The target is an ABM domain-containing protein from Alphaproteobacteria.

Target sequence: MTRPQTDGYVVVVEFLVRGDLLNQFREAMMENAATSLRDEPGCSVFDVCQDSEQPERIHLYEVYGSRADFDFHLKSAHFLSFNEASQPWVLEKKVQTFERIAAPSGGH

Starting binder: QNYTMIKDDEGETFEFGPDATLLGHKVSPERAARAAELFRRYQAAMDRGDYAEARRLVREIRAAVLD

A model of the two together, with the target as the first chain:
């Protein structure tokens, strides 16, 4: 059976961050996100979002070309550096992964 | 694939994969099962916004895994 053609590998991350360390987390995350988009050919989206009612909750929406491109990200120096530096700031991290079936243009 | 990492007040991390499988700690099957039960209760508390209960459950997870 031929596998359906996928249009990317999606990673959604939710963080609960210590409120007194939220500024440090956001600064480090913005650098990690920018570096990922700049230095990883397989990373096409890295959105950093903050919950408007619970500012300590940060959501990431990441799109990679494939699962292998996400594996490359996990081994990158910028991810490993972020992950190590942010450990004392993070109370909870949840990761969900998806095969993206479609990304229709103009969708709202 | 769902993975959750939680951190307790003393800086120890506890990771759970699909089906609440404890990752990264080598414990007896009985302790792993207890940790999984506690983690499911933790998730339910977080889902309903009961953060005091969720924090208490993290302490129980620590005890089940490390004590």
């Amino acid at each position: 059976m031929t596998r359906p053609q996928t249009d990317g590998y999606v990673v959604v991350v939710e963080f609960l961050v210590r409120g007194d360390l939220l500024n440090q987390f956001r600064e480090a995350m913005m650098e990690n996100a920018a570096t990922s988009l700049r230095d990883e050919p397989g990373c096409s989206v890295f959105d950093v979002c903050q919950d408007s009612e619970q500012p300590e909750r940060i959501h990431l929406y990441e799109v990679y070309g494939s699962r292998a491109d996400f594996d490359f990200h996990l081994k990158s120096a910028h991810f490993l550096s972020f992950n190590e530096a942010s450990q004392p700031w993070v109370l909870e991290k949840k990761v969900q992964t998806f095969e993206r079936i479609a990304a229709p243009s103009g969708g709202h | 694939q769902n993975y959750t990492m939680i951190k307790d007040d003393e800086g120890e991390t506890f990771e759970f994969g699909p089906d609440a499988t404890l990752l990264g700690h080598k414990v007896s099957p009985e302790r792993a099962a207890r940790a999984a039960e506690l983690f499911r209760r933790y998730q339910a508390a977080m889902d309903r916004g009961d953060y005091a209960e969720a924090r208490r459950l993290v302490r129980e997870i620590r005890a089940a895994v490390l004590d």

All structures and binding outcomes here are computed predictions, untested by experiment.

## Mutant 1: Y3→Q/M5→D/I6→W

The starting binder is our first reference, and all three changes fall in its first strand. Y3 and M5 make backbone hydrogen bonds with target V95 and K93 respectively, while M5 also rests against K93 and I6 against target E92. Per the model, binding moves sharply downward, so the changes are dropped. The mutant cannot be placed reliably on the target. Disrupted strand pairing is plausible, but no single change can be blamed.

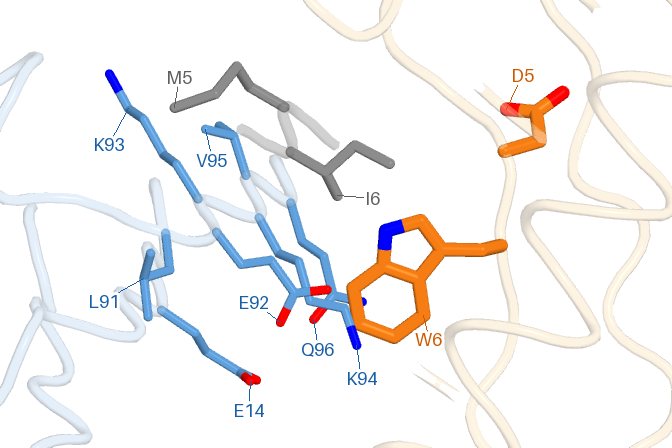
I6→W and M5→D laid onto the earlier pose near target L91 through Q96, with old side chains gray, new ones orange and target residues blue. Only one of the repeated predictions is pictured each time, with dashes for its possible hydrogen bonds; the text counts only contacts that most of the models share.

## Mutant 2: I6→A

This change trims the isoleucine lying against target E92. The model expects binding to hold, and I6 stays. Alanine only grazes target L91, and contacts shift elsewhere: binder K7 loses its backbone bond to L91, for example, while binder Q1 gains one to target T97. The gains and losses may cancel.

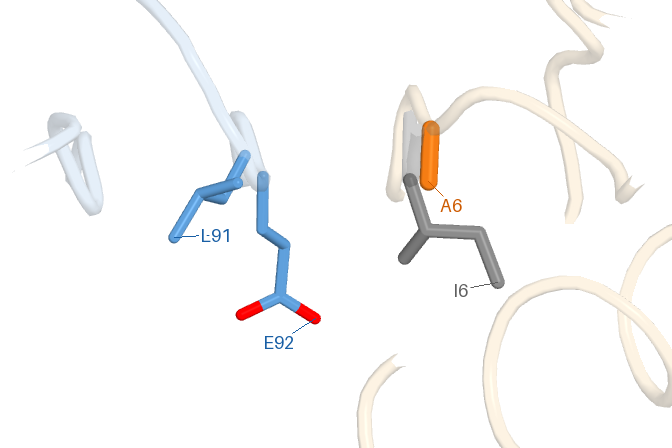
I6→A beside target L91 and E92.

## Mutant 3: A20→G

A20 sits in a binder loop, with no lasting target contact. The mutant is predicted to perform better and becomes the reference. Glycine makes no steady contact either, but binder N2 now lies against target Q96 and hydrogen-bonds to the backbone of target T97. Glycine's backbone freedom may let the binder settle differently, an indirect effect.

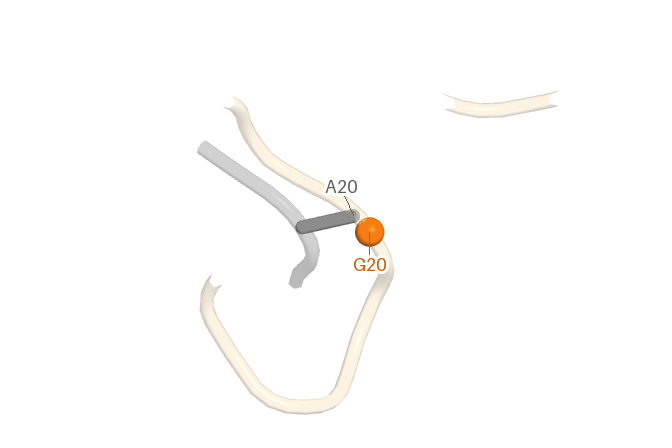
A20→G, with no target residue close enough to draw.

## Mutant 4: Y3→F

In the reference, Y3 both pairs with the backbone of target V95 and leans against that residue. With its hydroxyl removed, predicted binding moves neither up nor down, and tyrosine stays. Phenylalanine keeps both contacts, suggesting that the hydroxyl contributes little.

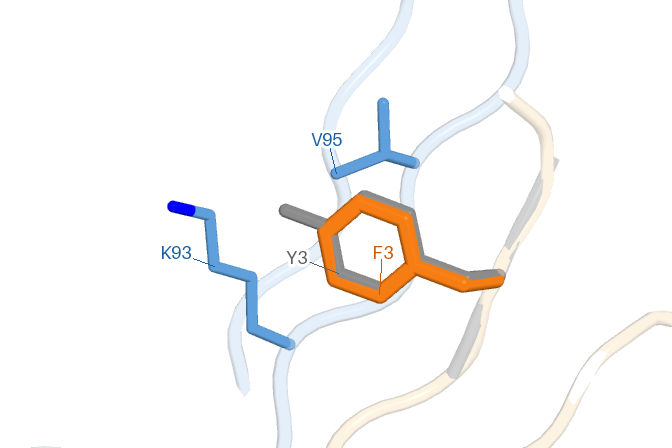
Y3→F beside target K93 and V95.

## Mutant 5: K7→R

K7, in the first strand, hydrogen-bonds to the backbone of target Q87 and meets target L91 through both packing and backbone pairing. For K7→R, the model expects binding to rise, and the change is carried forward. Arginine keeps the L91 contacts and trades the Q87 hydrogen bond for packing against target Q87 and P88. Its broad, flat guanidinium group probably covers this patch better.

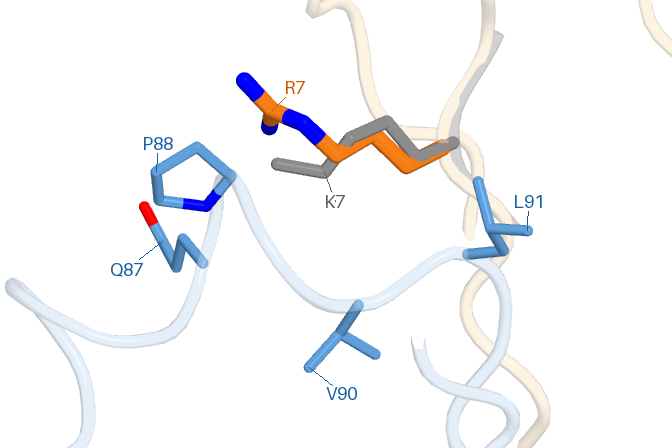
K7→R among target Q87, P88, V90 and L91.

## Mutant 6: M5→Y

M5 sits mid-strand, paired with and resting against target K93. The tyrosine mutant is predicted to perform worse than the reference and is set aside. It keeps those contacts and reaches target V95, but binder Y3 loses its packing on V95, R7 its packing on target L91, and N2 its bond to target T97. The ring may be crowding its neighbours.

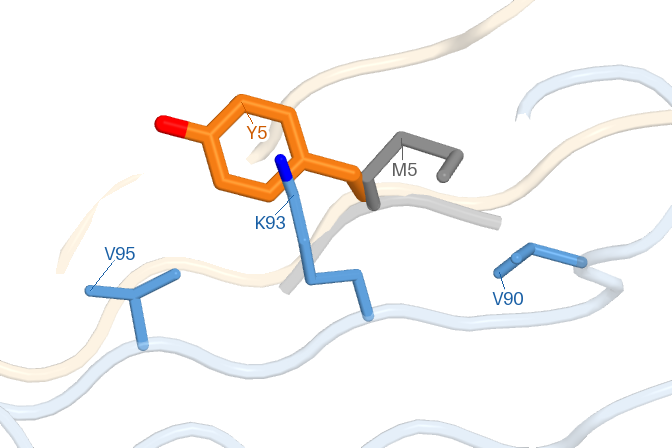
M5→Y near target V90, K93 and V95.

## Mutant 7: K26→P

K26 is a binder loop residue that makes no persistent contact with the target. Per the model, proline leaves binding where it was, and the reference stands. P26 also stays off the interface, and the loop apparently accepts its restricted backbone.

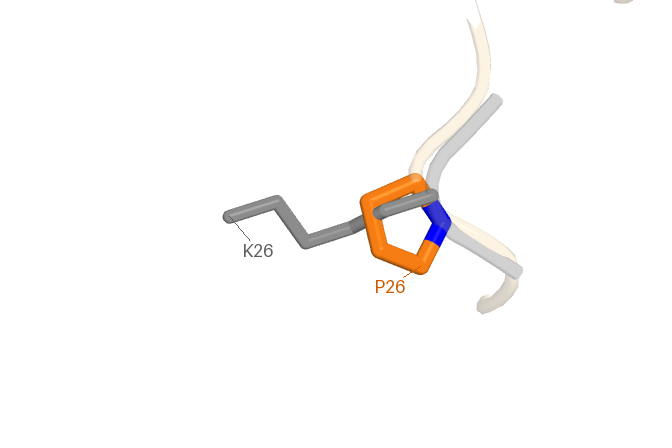
K26→P, with no target residue in drawing range.

## Mutant 8: M5→F/R7→M/Y51→E

In the first strand, M5 touches target K93 and R7 covers target Q87, P88 and L91. Y51, in the second helix, hydrogen-bonds to target Q54. For these changes together, the model expects binding to fall steeply, and none is kept. No trustworthy bound arrangement emerges. Disturbing three contact sites may simply be too much, though their effects cannot be separated.

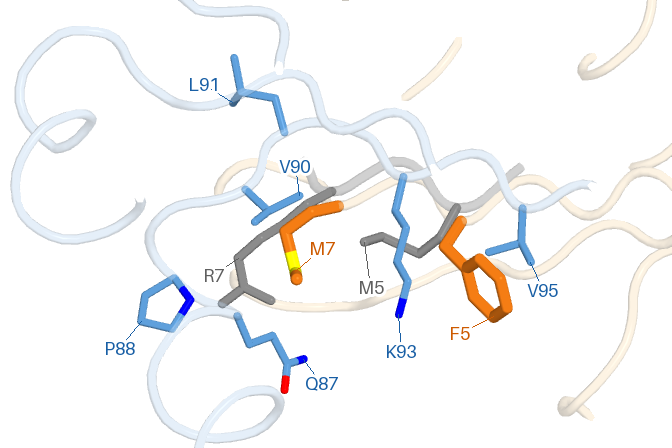
R7→M and M5→F near target Q87, P88, L91, K93 and V95.

## Mutant 9: L57→V

L57, in the binder's second helix, does not steadily engage the target. The valine mutant is predicted to perform on par with the reference and is not adopted. Valine adds no contact, which probably explains the indifference.

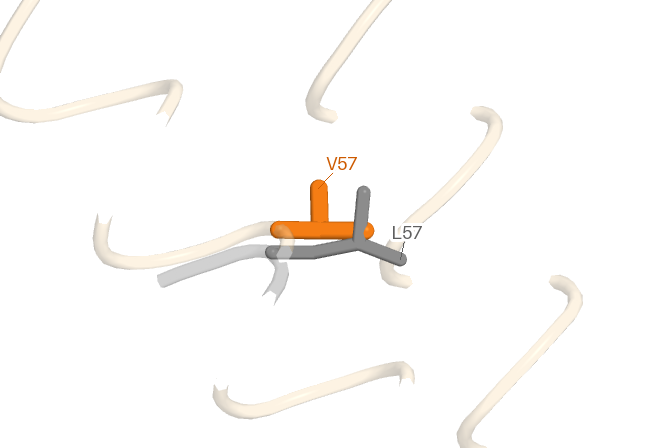
L57→V, with no target residue near enough to show.

## Mutant 10: A36→R

A36 lies in the binder's first helix, off the interface. With arginine there, modelled binding stays level, so alanine remains. The longer, charged side chain finds no stable partner on the target and seems merely tolerated.

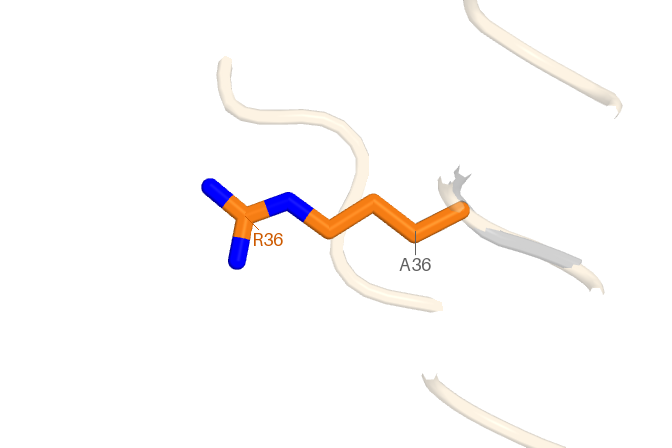
A36→R, too far from the target for its residues to be drawn.

## Mutant 11: I6→L

This change moves the branch point of the strand side chain touching target E92. The model expects binding to hold, and I6 is retained. Leucine makes the same contact. Since alanine is also tolerated, position 6 appears undemanding.

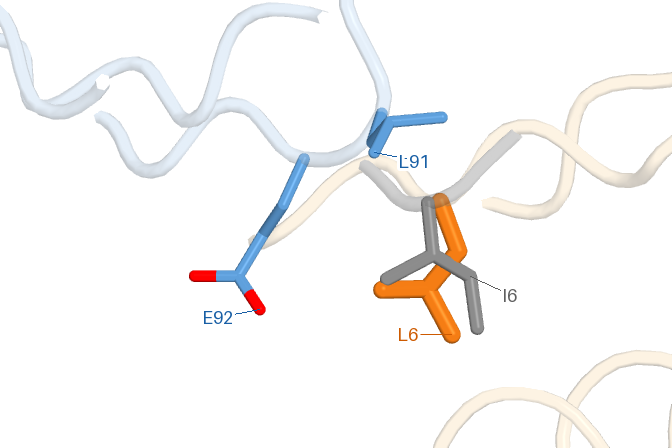
I6→L beside target L91 and E92.

## Mutant 12: M5→E

An acid replaces the methionine lying along target K93. The mutant is predicted to perform about as well as the reference, which is kept. Glutamate preserves the backbone bond but loses the K93 packing, and no salt bridge appears. Binder R7 stops packing against target L91, while binder Y51 gains a hydrogen bond to target R57. Methionine's packing thus looks dispensable, consistent with bulk being tyrosine's problem.

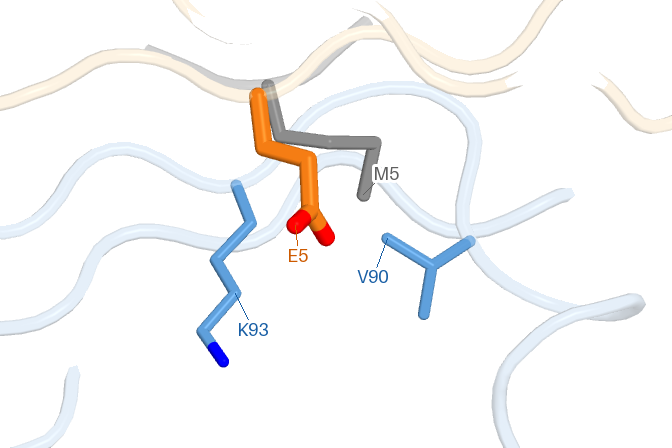
M5→E near target V90 and K93.

## Mutant 13: Y3→E

Here the acid replaces the ring that rests on target V95. Per the model, binding moves far downward, and the change is discarded. The backbone bond to V95 survives, but the packing goes, as does the bond from binder N2 to target T97. Given that phenylalanine is tolerated, this position probably needs a ring or similar nonpolar surface against the valine.

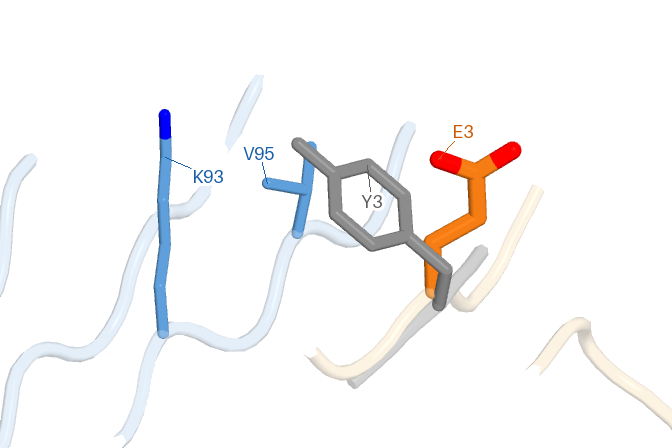
Y3→E beside target K93 and V95.

## Mutant 14: M46→Y

M46, in the binder's first helix, just brushes target L16, R57 and E92. For M46→Y, the model expects a large fall in binding, so methionine stays. Tyrosine presses against L16 and R57 and hydrogen-bonds to R57, while binder T4 loses contact with target K94. The contacts do not readily explain so large a loss, though the ring might prop the helix away and disturb the strand.

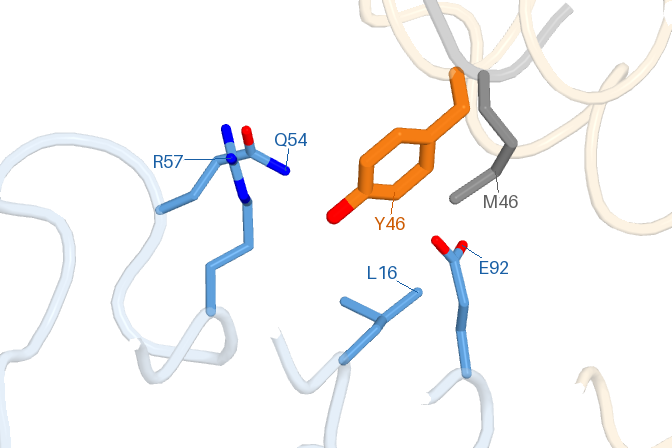
M46→Y among target L16, Q54, R57 and E92.

## Mutant 15: N2→F

N2, just ahead of the first strand, touches target Q96 and hydrogen-bonds to the backbone of target T97. The mutant is predicted to perform far worse than the reference and is dropped. Phenylalanine still meets Q96, but its side chain cannot make the hydrogen bond, and binder R7 loses its packing on target L91. A new backbone bond from binder Q1 to T97 apparently cannot replace asparagine's polar contact.

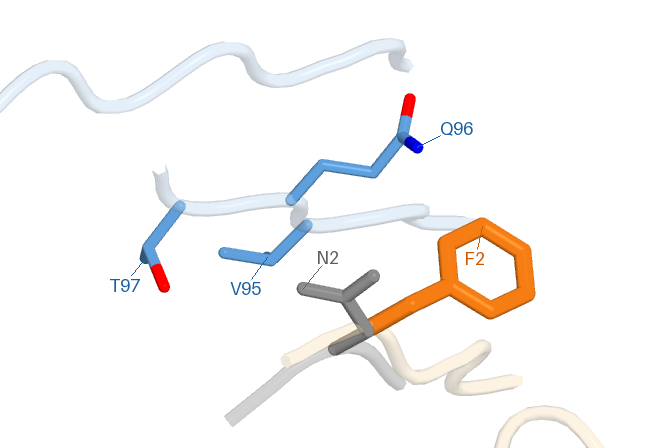
N2→F beside target V95, Q96 and T97.

## Mutant 16: R7→Y/P18→E/K26→P

R7 lies over target Q87, P88 and L91, whereas P18 and K26 sit in binder loops off the interface. Per the model, binding moves upward, and all three changes enter the reference.

Y7 keeps the backbone bond to L91 and spreads across target Q87, V90, L91, E92 and K93. Neither E18 nor P26 steadily touches the target. Binder D9 gains a salt bridge with target R18, and the backbone of binder G11 bonds to Q87. In exchange, binder R55 approaches the like-charged R18, M5 stops packing against K93, and Y51 loses its bond to target Q54. The ring's broad footprint is a plausible explanation, and K26→P alone was neutral, but nothing separates R7→Y from P18→E or from a joint effect.

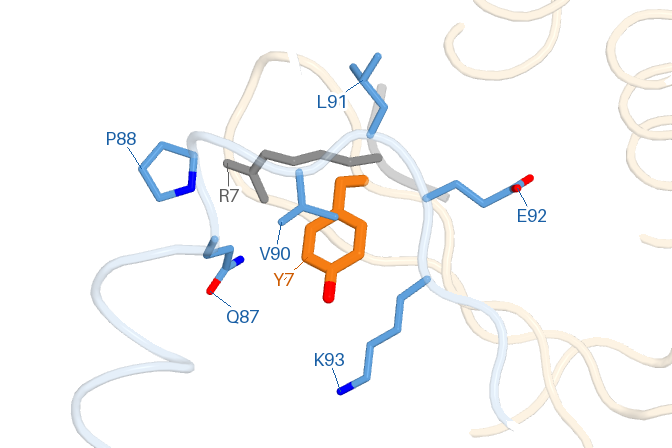
R7→Y among target Q87, P88 and V90 through K93.

## Mutant 17: T4→K

T4, in the first strand, nestles against target E92 and K94. For T4→K, the model expects binding to fall, and threonine stays. Lysine keeps both contacts and even forms a salt bridge with E92, while binder M5 regains its packing on target K93. These contacts do not explain the loss. Repulsion from K94, or giving up a strand-favoring, β-branched residue, may outweigh the new bridge.

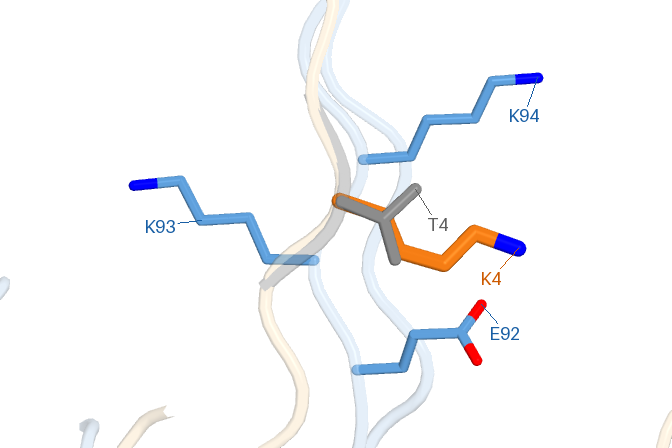
T4→K beside target E92, K93 and K94.

## The final design and the target's preferences

The best design is mutant 16, which differs from the start by K7→Y/P18→E/A20→G/K26→P and is predicted to bind far better than it.

Final binder: QNYTMIYDDEGETFEFGEDGTLLGHPVSPERAARAAELFRRYQAAMDRGDYAEARRLVREIRAAVLD

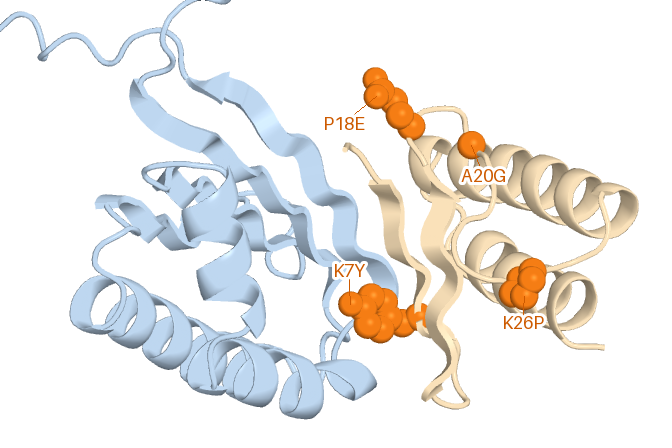
The whole final complex, with the target pale blue, the binder pale orange and side chains that differ from the start as orange spheres.

The predictions favor a binder strand that pairs with the target's strand, with backbone hydrogen bonds from positions 3, 5 and 7 to target V95, K93 and L91. Along it, they favor asparagine at 2 to reach target T97, an aromatic ring at 3 against V95, and threonine over lysine at 4. Position 7 appears to suit a broad, flat side chain: arginine improves on lysine, and tyrosine features in the best combination. Position 5 accepts methionine or glutamate, and 6 accepts isoleucine, leucine or alanine.

Around the strand, the final model has binder Y42 hydrogen-bonded to target E92, D9 paired with target R18, and G11 and T13 meeting target Q87, although none of these binder residues was varied. Glycine at 20 is favored despite lying off the interface, while the other single changes away from it are neutral.

The predictions argue against tyrosine at 5 or 46, an acid at 3 and phenylalanine at 2. An extra contact is no guarantee of better predicted binding, especially when it comes at the expense of contacts along the paired strand.